# Editing a minibinder against a DUF4325 domain-containing protein

The target was a DUF4325 domain-containing protein from Flavobacteriales.

Target sequence: MEINLGDFKNSYSSVFTGRPQGKLARQKLNLDKIDNSSEVIYVIIPDGVSSINPSFFLGLFFDSYKKLKDKFNTKYKFKFLSNNPETINVLQENINDALRNAHNSVNVDFNNLFKL

Starting binder: SRREELEQKIALLQNEFVFARYVDIVMERNGVAPEDYEQLSLAELARYDQEAEREVRVNFRRTIAALRALLAQ

The predicted pose of the binder on its target:
């Protein structure tokens, strides 16, 4: 199954940005239901995208990461339609950085975090 | 150690992903859960998100200040 993120970027922008935009994209793609399926999902990043902002990525995928943990990378595969290797490297690094920070934050206990 | 525990809490409170997770919790407390998103415009969702972000920022900043005061003792 493929999902294309192009519909969730402002047509005049080269950047995926905004937590509300990521949350809305998640809802419209019905990722909560998809995360319960056994399907492998190919996420298409269209040509013309220069970066994926961490806030957008988390709005879209943090709940998937929280549910799937180590299985996130088995469930979701990213395909970059750009022909520019430097752009592909930047986009891959944006995703890798976001997933690493998700890994480091996923088990935070907020009740304990605010105890002095 | 206690000092290490306090320093680790400050580091987590400065982590943007921890911040984002808590904003979602506050949005749910304010009555906007994920199942409600489909019934909202982007502008409405952004407004609820910004209100929650402001509340969380105040809370995180106050908590960091308290933790730093304890470390200074």
């Amino acid at each position: 199954m493929e999902i294309n993120l192009g519909d969730f970027k402002n047509s005049y922008s080269s950047v995926f940005t905004g937590r509300p935009q990521g949350k809305l994209a998640r809802q419209k793609l019905n990722l909560d239901k998809i995360d319960n399926s056994s399907e492998v999902i190919y996420v298409i990043i269209p040509d013309g995208v220069s970066s994926i902002n961490p806030s957008f990525f988390l709005g879209l995928f943090f709940d998937s990461y929280k549910k799937l943990k180590d299985k996130f990378n088995t469930k979701y595969k990213f395909k970059f339609l750009s022909n520019n290797p430097e752009t592909i490297n930047v986009l891959q690094e944006n995703i890798n950085d976001a997933l690493r920070n998700a890994h480091n934050s996923v088990n935070v206990d907020f009740n304990n975090l605010f105890k002095l | 150690s206690r000092r290490e525990e306090l320093e680790q809490k400050i580091a987590l409170l400065q982590n943007e992903f921890v911040f984002a997770r808590y904003v979602d919790i506050v949005m749910e407390r304010n009555g906007v859960a994920p199942e409600d998103y489909e019934q909202l415009s982007l502008a409405e969702l952004a407004r609820y998100d910004q209100e929650a972000e402001r509340e969380v920022r105040v809370n995180f900043r106050r908590t960091i200040a308290a933790l730093r005061a304890l470390l200074a003792q």

All structures and binding outcomes here were predicted, and none was measured.

## R2Q

With R2Q, the binder was predicted to bind about as tightly as before. In helix 1, R2 had only grazed the target's L116, and glutamine made no lasting contact, so little was apparently at stake. The starting design remained the parent sequence, the best so far and the basis for the next candidate.

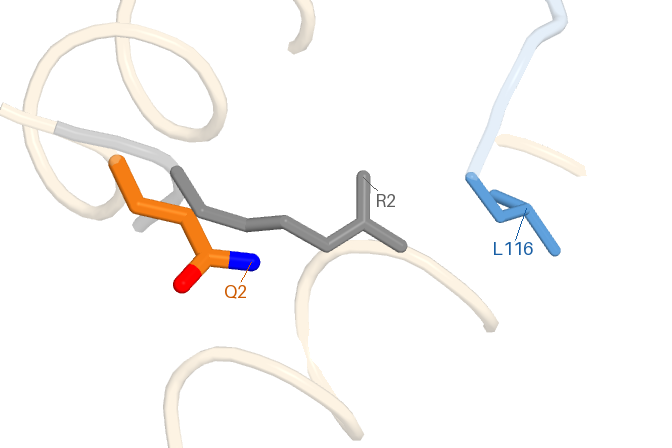
R2Q beside the target's L116, with the old side chain gray, the new one orange and target residues blue. Here and below, any dashes link polar atoms that lie close in one sampled model; the description keeps to bonds found in a majority of the models.

## L12N, A20I and L70V

Relative to the parent sequence, predicted binding deteriorated with L12N, A20I and L70V. In helix 1, the polar N12 kept leucine's contact with target V108 but lost L113. In helix 2, I20 lay against target S55 and L58, giving up alanine's backbone hydrogen bond to R19. In helix 4, the shorter V70 no longer held target L116. Any of these losses could have been responsible, and none of the edits was kept.

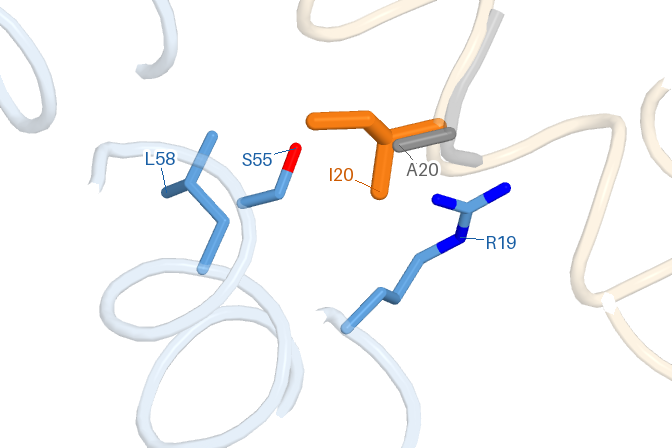
A20I with the target's R19, S55 and L58.

## R21Q

The R21Q candidate preserved predicted affinity and was not adopted. Like arginine, this helix 2 glutamine rested on target F62 and F110 and hydrogen-bonded to the backbone of S105. It lost the bond to target V106 but removed a positive charge near K66, changes that may have cancelled.

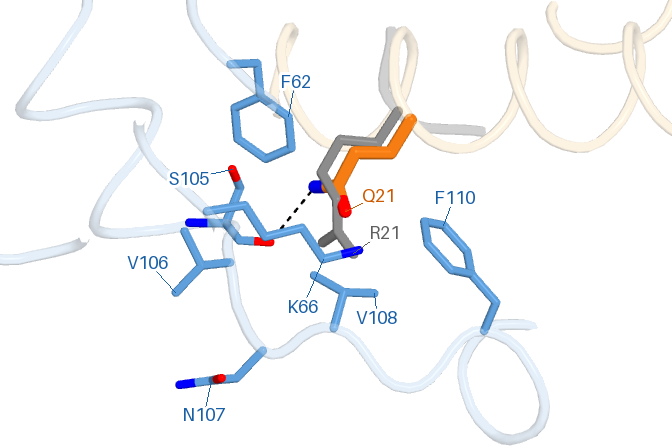
R21Q among target residues including F62, K66, S105, V106 and F110.

## T63K

Once T63K was in the sequence, predicted affinity was far lower, and the edit was dropped. In helix 4, T63 had sat against target F114. A long, charged lysine may have suited that aromatic neighbor poorly, but the complex could not be modelled reliably enough to tell.

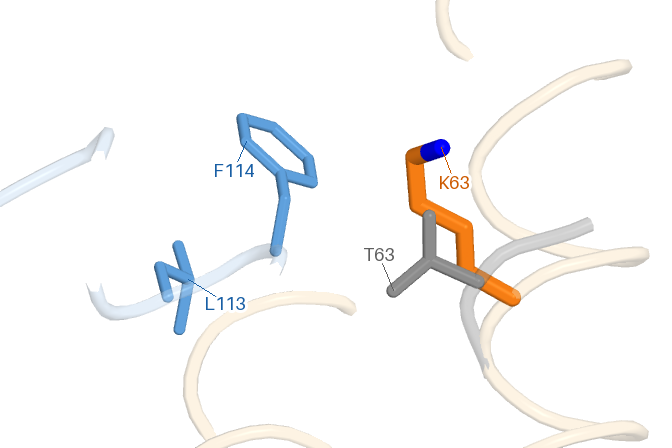
T63K, laid onto the earlier design's pose, with the target's L113 and F114.

## P34Q

Making P34Q left predicted binding about where it was. The helix 3 proline had brushed target Q27, whereas glutamine hydrogen-bonded to target D63. The new bond brought no evident benefit, perhaps because water competes well for such polar groups, and proline stayed.

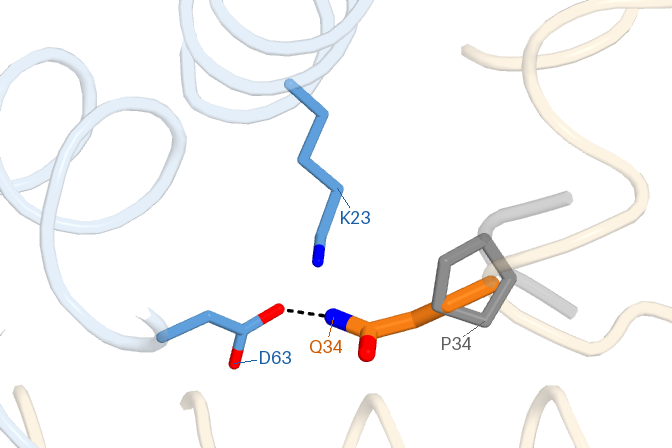
P34Q with the target's K23 and D63.

## F17L

With F17L, the binder appeared in the model to bind less tightly. The helix 2 phenylalanine had covered target P54, L58, A98 and N101. Leucine reached only L58 and N101, and binder V18 lost target S105. Leucine probably gave up surface without offering anything in return, and it was not retained.

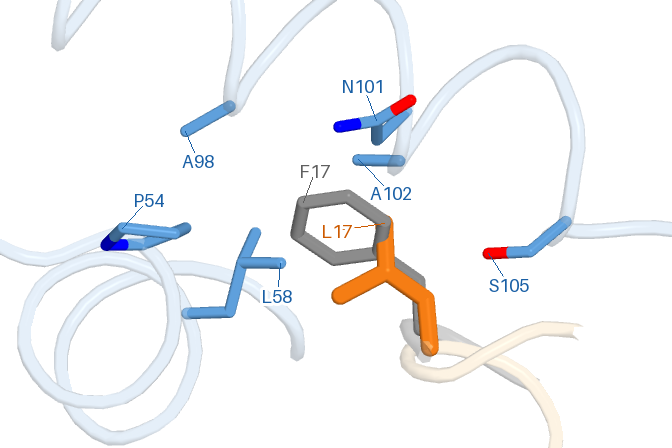
F17L with target residues including P54, L58, A98 and N101.

## L13I

Predicted binding deteriorated sharply with L13I, which was discarded. In helix 1, L13 had nestled against target L113, but the candidate had no dependable binding mode. Isoleucine is similarly hydrophobic, so its branching next to the backbone may have been the difficulty.

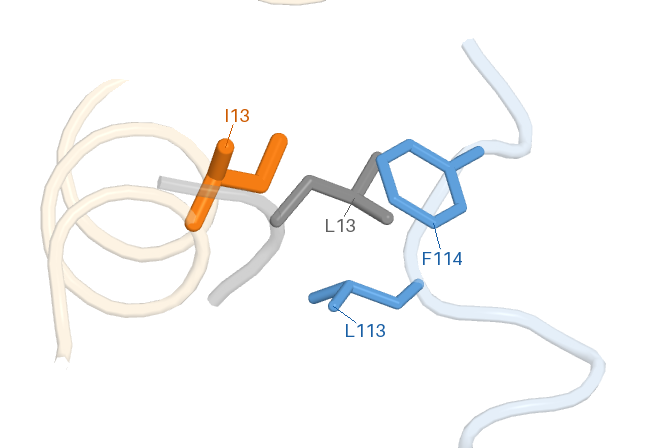
L13I with the target's L113 and F114.

## Y37W

Y37W came out as roughly neutral for predicted affinity and was set aside. Both rings lay against target K23 from helix 3. The hydrocarbon stretch of a lysine can rest on either aromatic face, and the larger ring found no additional partner.

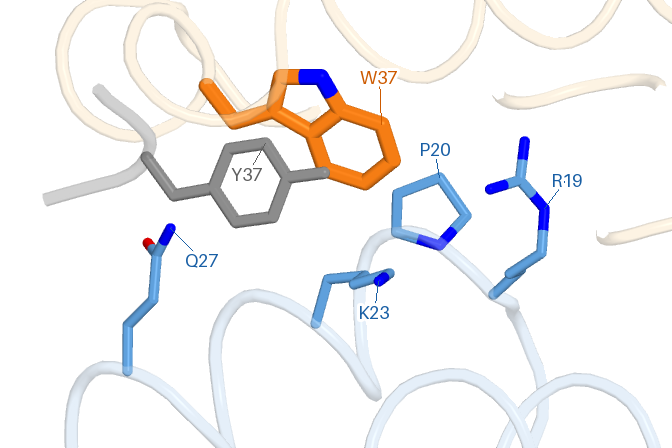
Y37W with the target's R19, P20, K23 and Q27.

## L42M

Once L42M was in place, expected affinity was essentially unchanged, so leucine stayed. In helix 4, methionine kept leucine's contacts with target Q21 and L24 but lost P20, while binder D49 lost its salt bridge to target K23. Neither lost contact seemed essential.

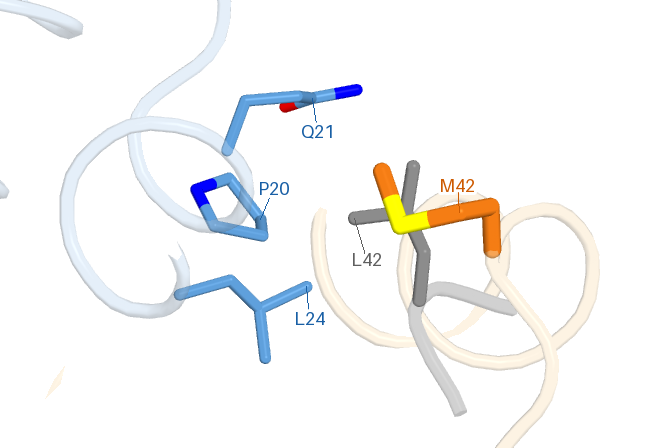
L42M with the target's P20, Q21 and L24.

## K9E

Making K9E sent predicted binding steeply down, and it was rejected. From helix 1, K9 had touched target N112 and L113 and hydrogen-bonded to the backbone of N112 and K115. Glutamate cannot donate such bonds and reverses the charge, though the candidate's placement was too uncertain to confirm either as the cause.

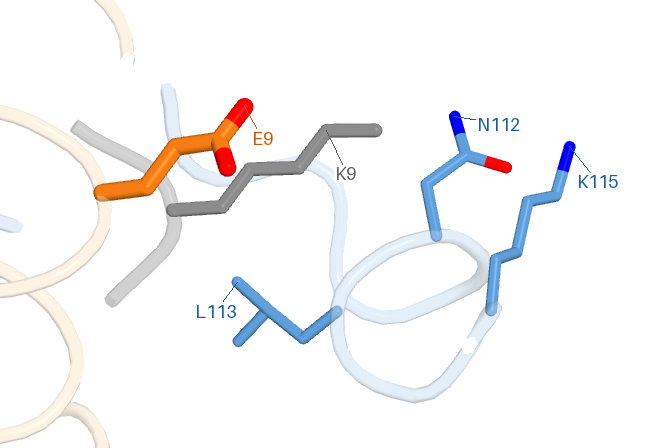
K9E with the target's N112, L113 and K115.

## K9R, L42R and E53D

With K9R, L42R and E53D, the binder was predicted to bind far less tightly, and none was kept. K9R preserved the charge near target N112 and K115. In helix 4, L42R put a charge where leucine had met target P20, Q21 and L24, and E53D shortened a side chain at the fringe of target R19. No credible complex emerged, and the effects could not be separated.

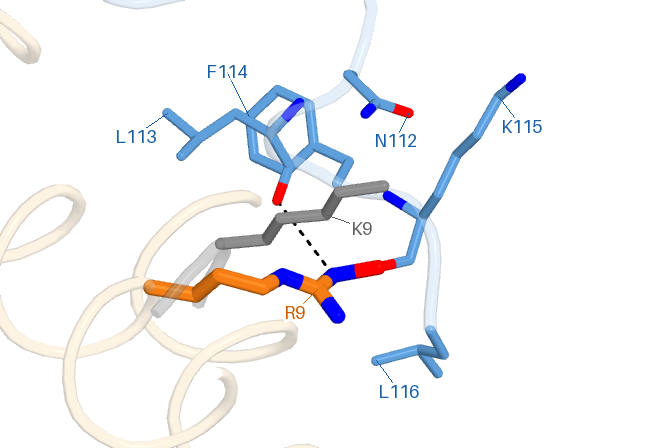
K9R with target residues N112 through L116.

## F17N

Predicted binding improved with F17N, and this candidate became the parent sequence. Asparagine gave up target P54 and A98, kept L58 and N101, reached F62 and A102, and hydrogen-bonded to S105. Binder L12, D24 and Y37 gained contacts, while V18, V23 and L42 lost some. Since leucine had fared worse here, the benefit probably came from an amide suited to this partly polar pocket rather than from smaller size alone.

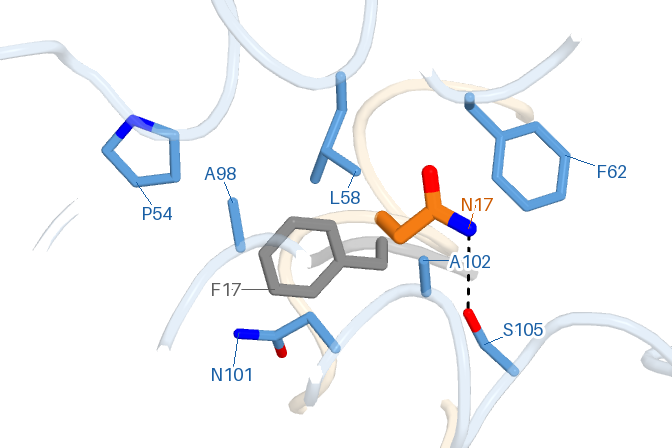
F17N with target residues including L58, F62, N101, A102 and S105.

## R21H

The R21H candidate had lower predicted affinity and was not adopted. Histidine kept target F110 but lost F62 and the hydrogen bond to the backbone of S105, both of which glutamine had preserved earlier. Binder N17 also slipped from target N101 and A102. New contacts from binder E16 and Y22 apparently did not compensate.

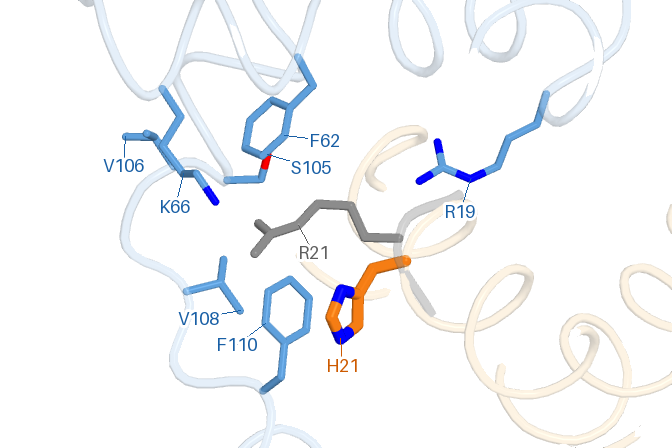
R21H with target residues including F62, K66, S105 and F110.

## R21H, E38Q and T63Q

Once R21H, E38Q and T63Q were in the sequence together, predicted affinity was far higher, and all were carried into the new parent sequence. This time H21 touched both F62 and F110 of the target, again without arginine's charge near K66. In helix 3, Q38 lay on target L24 as glutamate had. Q63 traded threonine's contact with target F114 for a hydrogen bond to the backbone of K115.

Binder Y22 gained a bond to the backbone of target F114, while K9 lost its bonds to N112 and K115, suggesting a rearranged grip on the target's tail. Histidine alone had been unfavorable, so the gain needed at least one of the glutamines, but neither was tried separately.

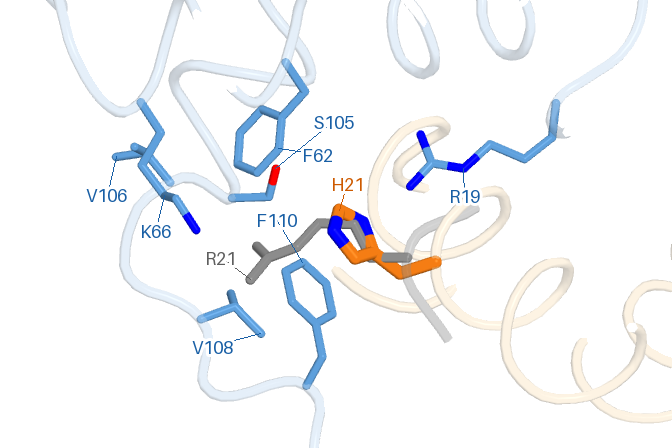
R21H in the combined candidate, with target residues including F62, K66 and F110.

## E53K

Making E53K lowered predicted binding greatly, and it was dropped. Glutamate had only skirted target G18 and R19, and lysine was similarly marginal near T17, G18 and S55. However, binder V23 lost target R19, and D24 lost its packing against K23. Reversing the charge beside this basic patch may have unsettled it.

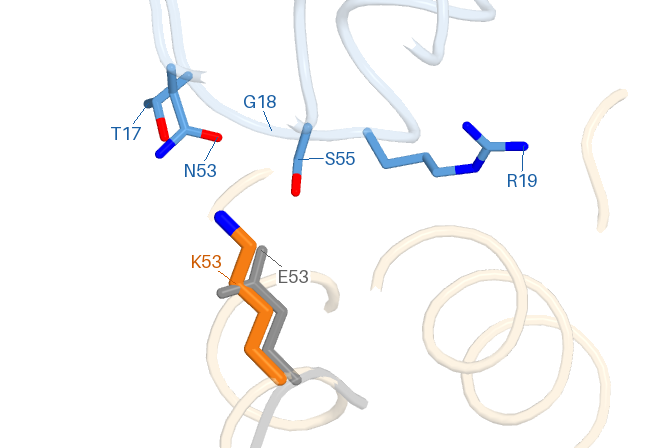
E53K with target residues including T17, G18, R19 and S55.

## D24S

With D24S, the binder appeared in the model to bind far less tightly, so aspartate stayed. From helix 2, D24 had formed salt bridges with target R19 and K23. Serine managed only a hydrogen bond to R19, and binder V23 lost that residue too. A short, neutral hydroxyl was presumably a poor substitute for a carboxylate.

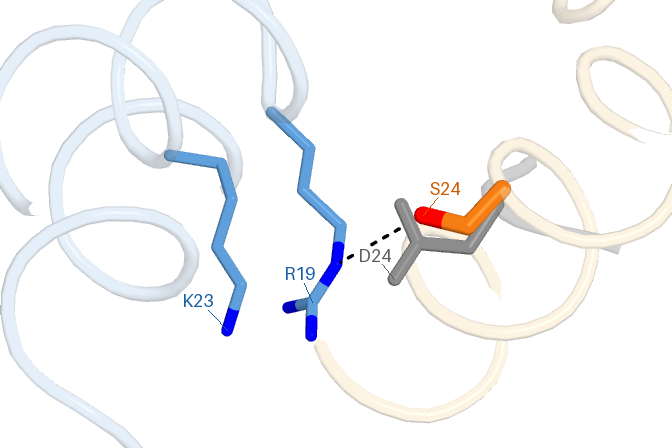
D24S with the target's R19 and K23.

## L13M, R29V and Y37F

Predicted binding deteriorated markedly with L13M, R29V and Y37F, and none was kept. M13 still met target F114, F37 still met P20, K23 and L24, and V29 in helix 2 lost only arginine's glancing contact with L116. These local changes hardly explained the drop, although the binder's A20, V23 and D24 also lost contacts with target R19 or K23.

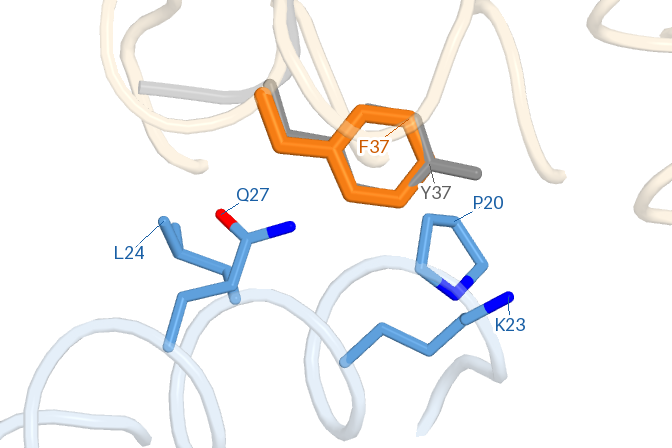
Y37F with the target's P20, K23, L24 and Q27.

## N15S, V18L and I25Y

N15S, V18L and I25Y together were predicted to lower affinity severely and were rejected. The loop residue N15 had hydrogen-bonded to the side chain and backbone of target N101. In helix 2, V18 had fitted against target F110, L113 and F114, while I25 had scarcely reached L116. Lost bonds or added bulk could have been responsible, but no trustworthy arrangement was found.

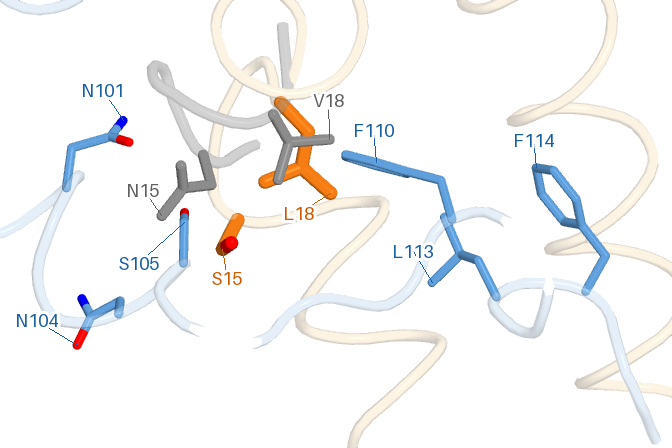
V18L and N15S with target residues including N101, F110, L113 and F114.

## The resulting design

The best design carried F17N, R21H, E38Q and T63Q. Its interface was modelled with confidence, and it was predicted to bind far better than the starting binder.

Final sequence: SRREELEQKIALLQNENVFAHYVDIVMERNGVAPEDYQQLSLAELARYDQEAEREVRVNFRRQIAALRALLAQ

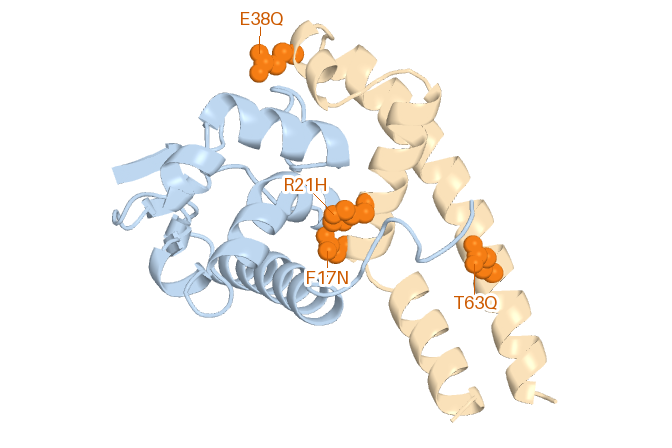
The final complex, with the target pale blue, the binder pale orange and side chains that differ from the start as orange spheres.

## What the predictions favored

At the target's tail, the predictions favored hydrophobic cover from binder L12, L13, V18 and Y22 over V108, F110, L113, F114 and L116. Binder Y22 and Q63 added hydrogen bonds to the tail's backbone. Glutamate at binder position 9, isoleucine at 13 and lysine at 63 were each strongly disfavored.

Around target N101 and S105, the favored side chains were amides: binder N15 supplied hydrogen bonds, and asparagine at 17 outperformed phenylalanine and leucine. Beside target F62 and F110, binder H21 was favored only in company with Q38 and Q63.

Near target R19 and K23, the predictions favored keeping the binder acidic, with D24 forming salt bridges and no lysine at 53. Binder Y37 and L45 covered the adjacent target P20 and L24. In the starting design this region tolerated tryptophan at binder position 37 or methionine at 42, but neither improved predicted binding.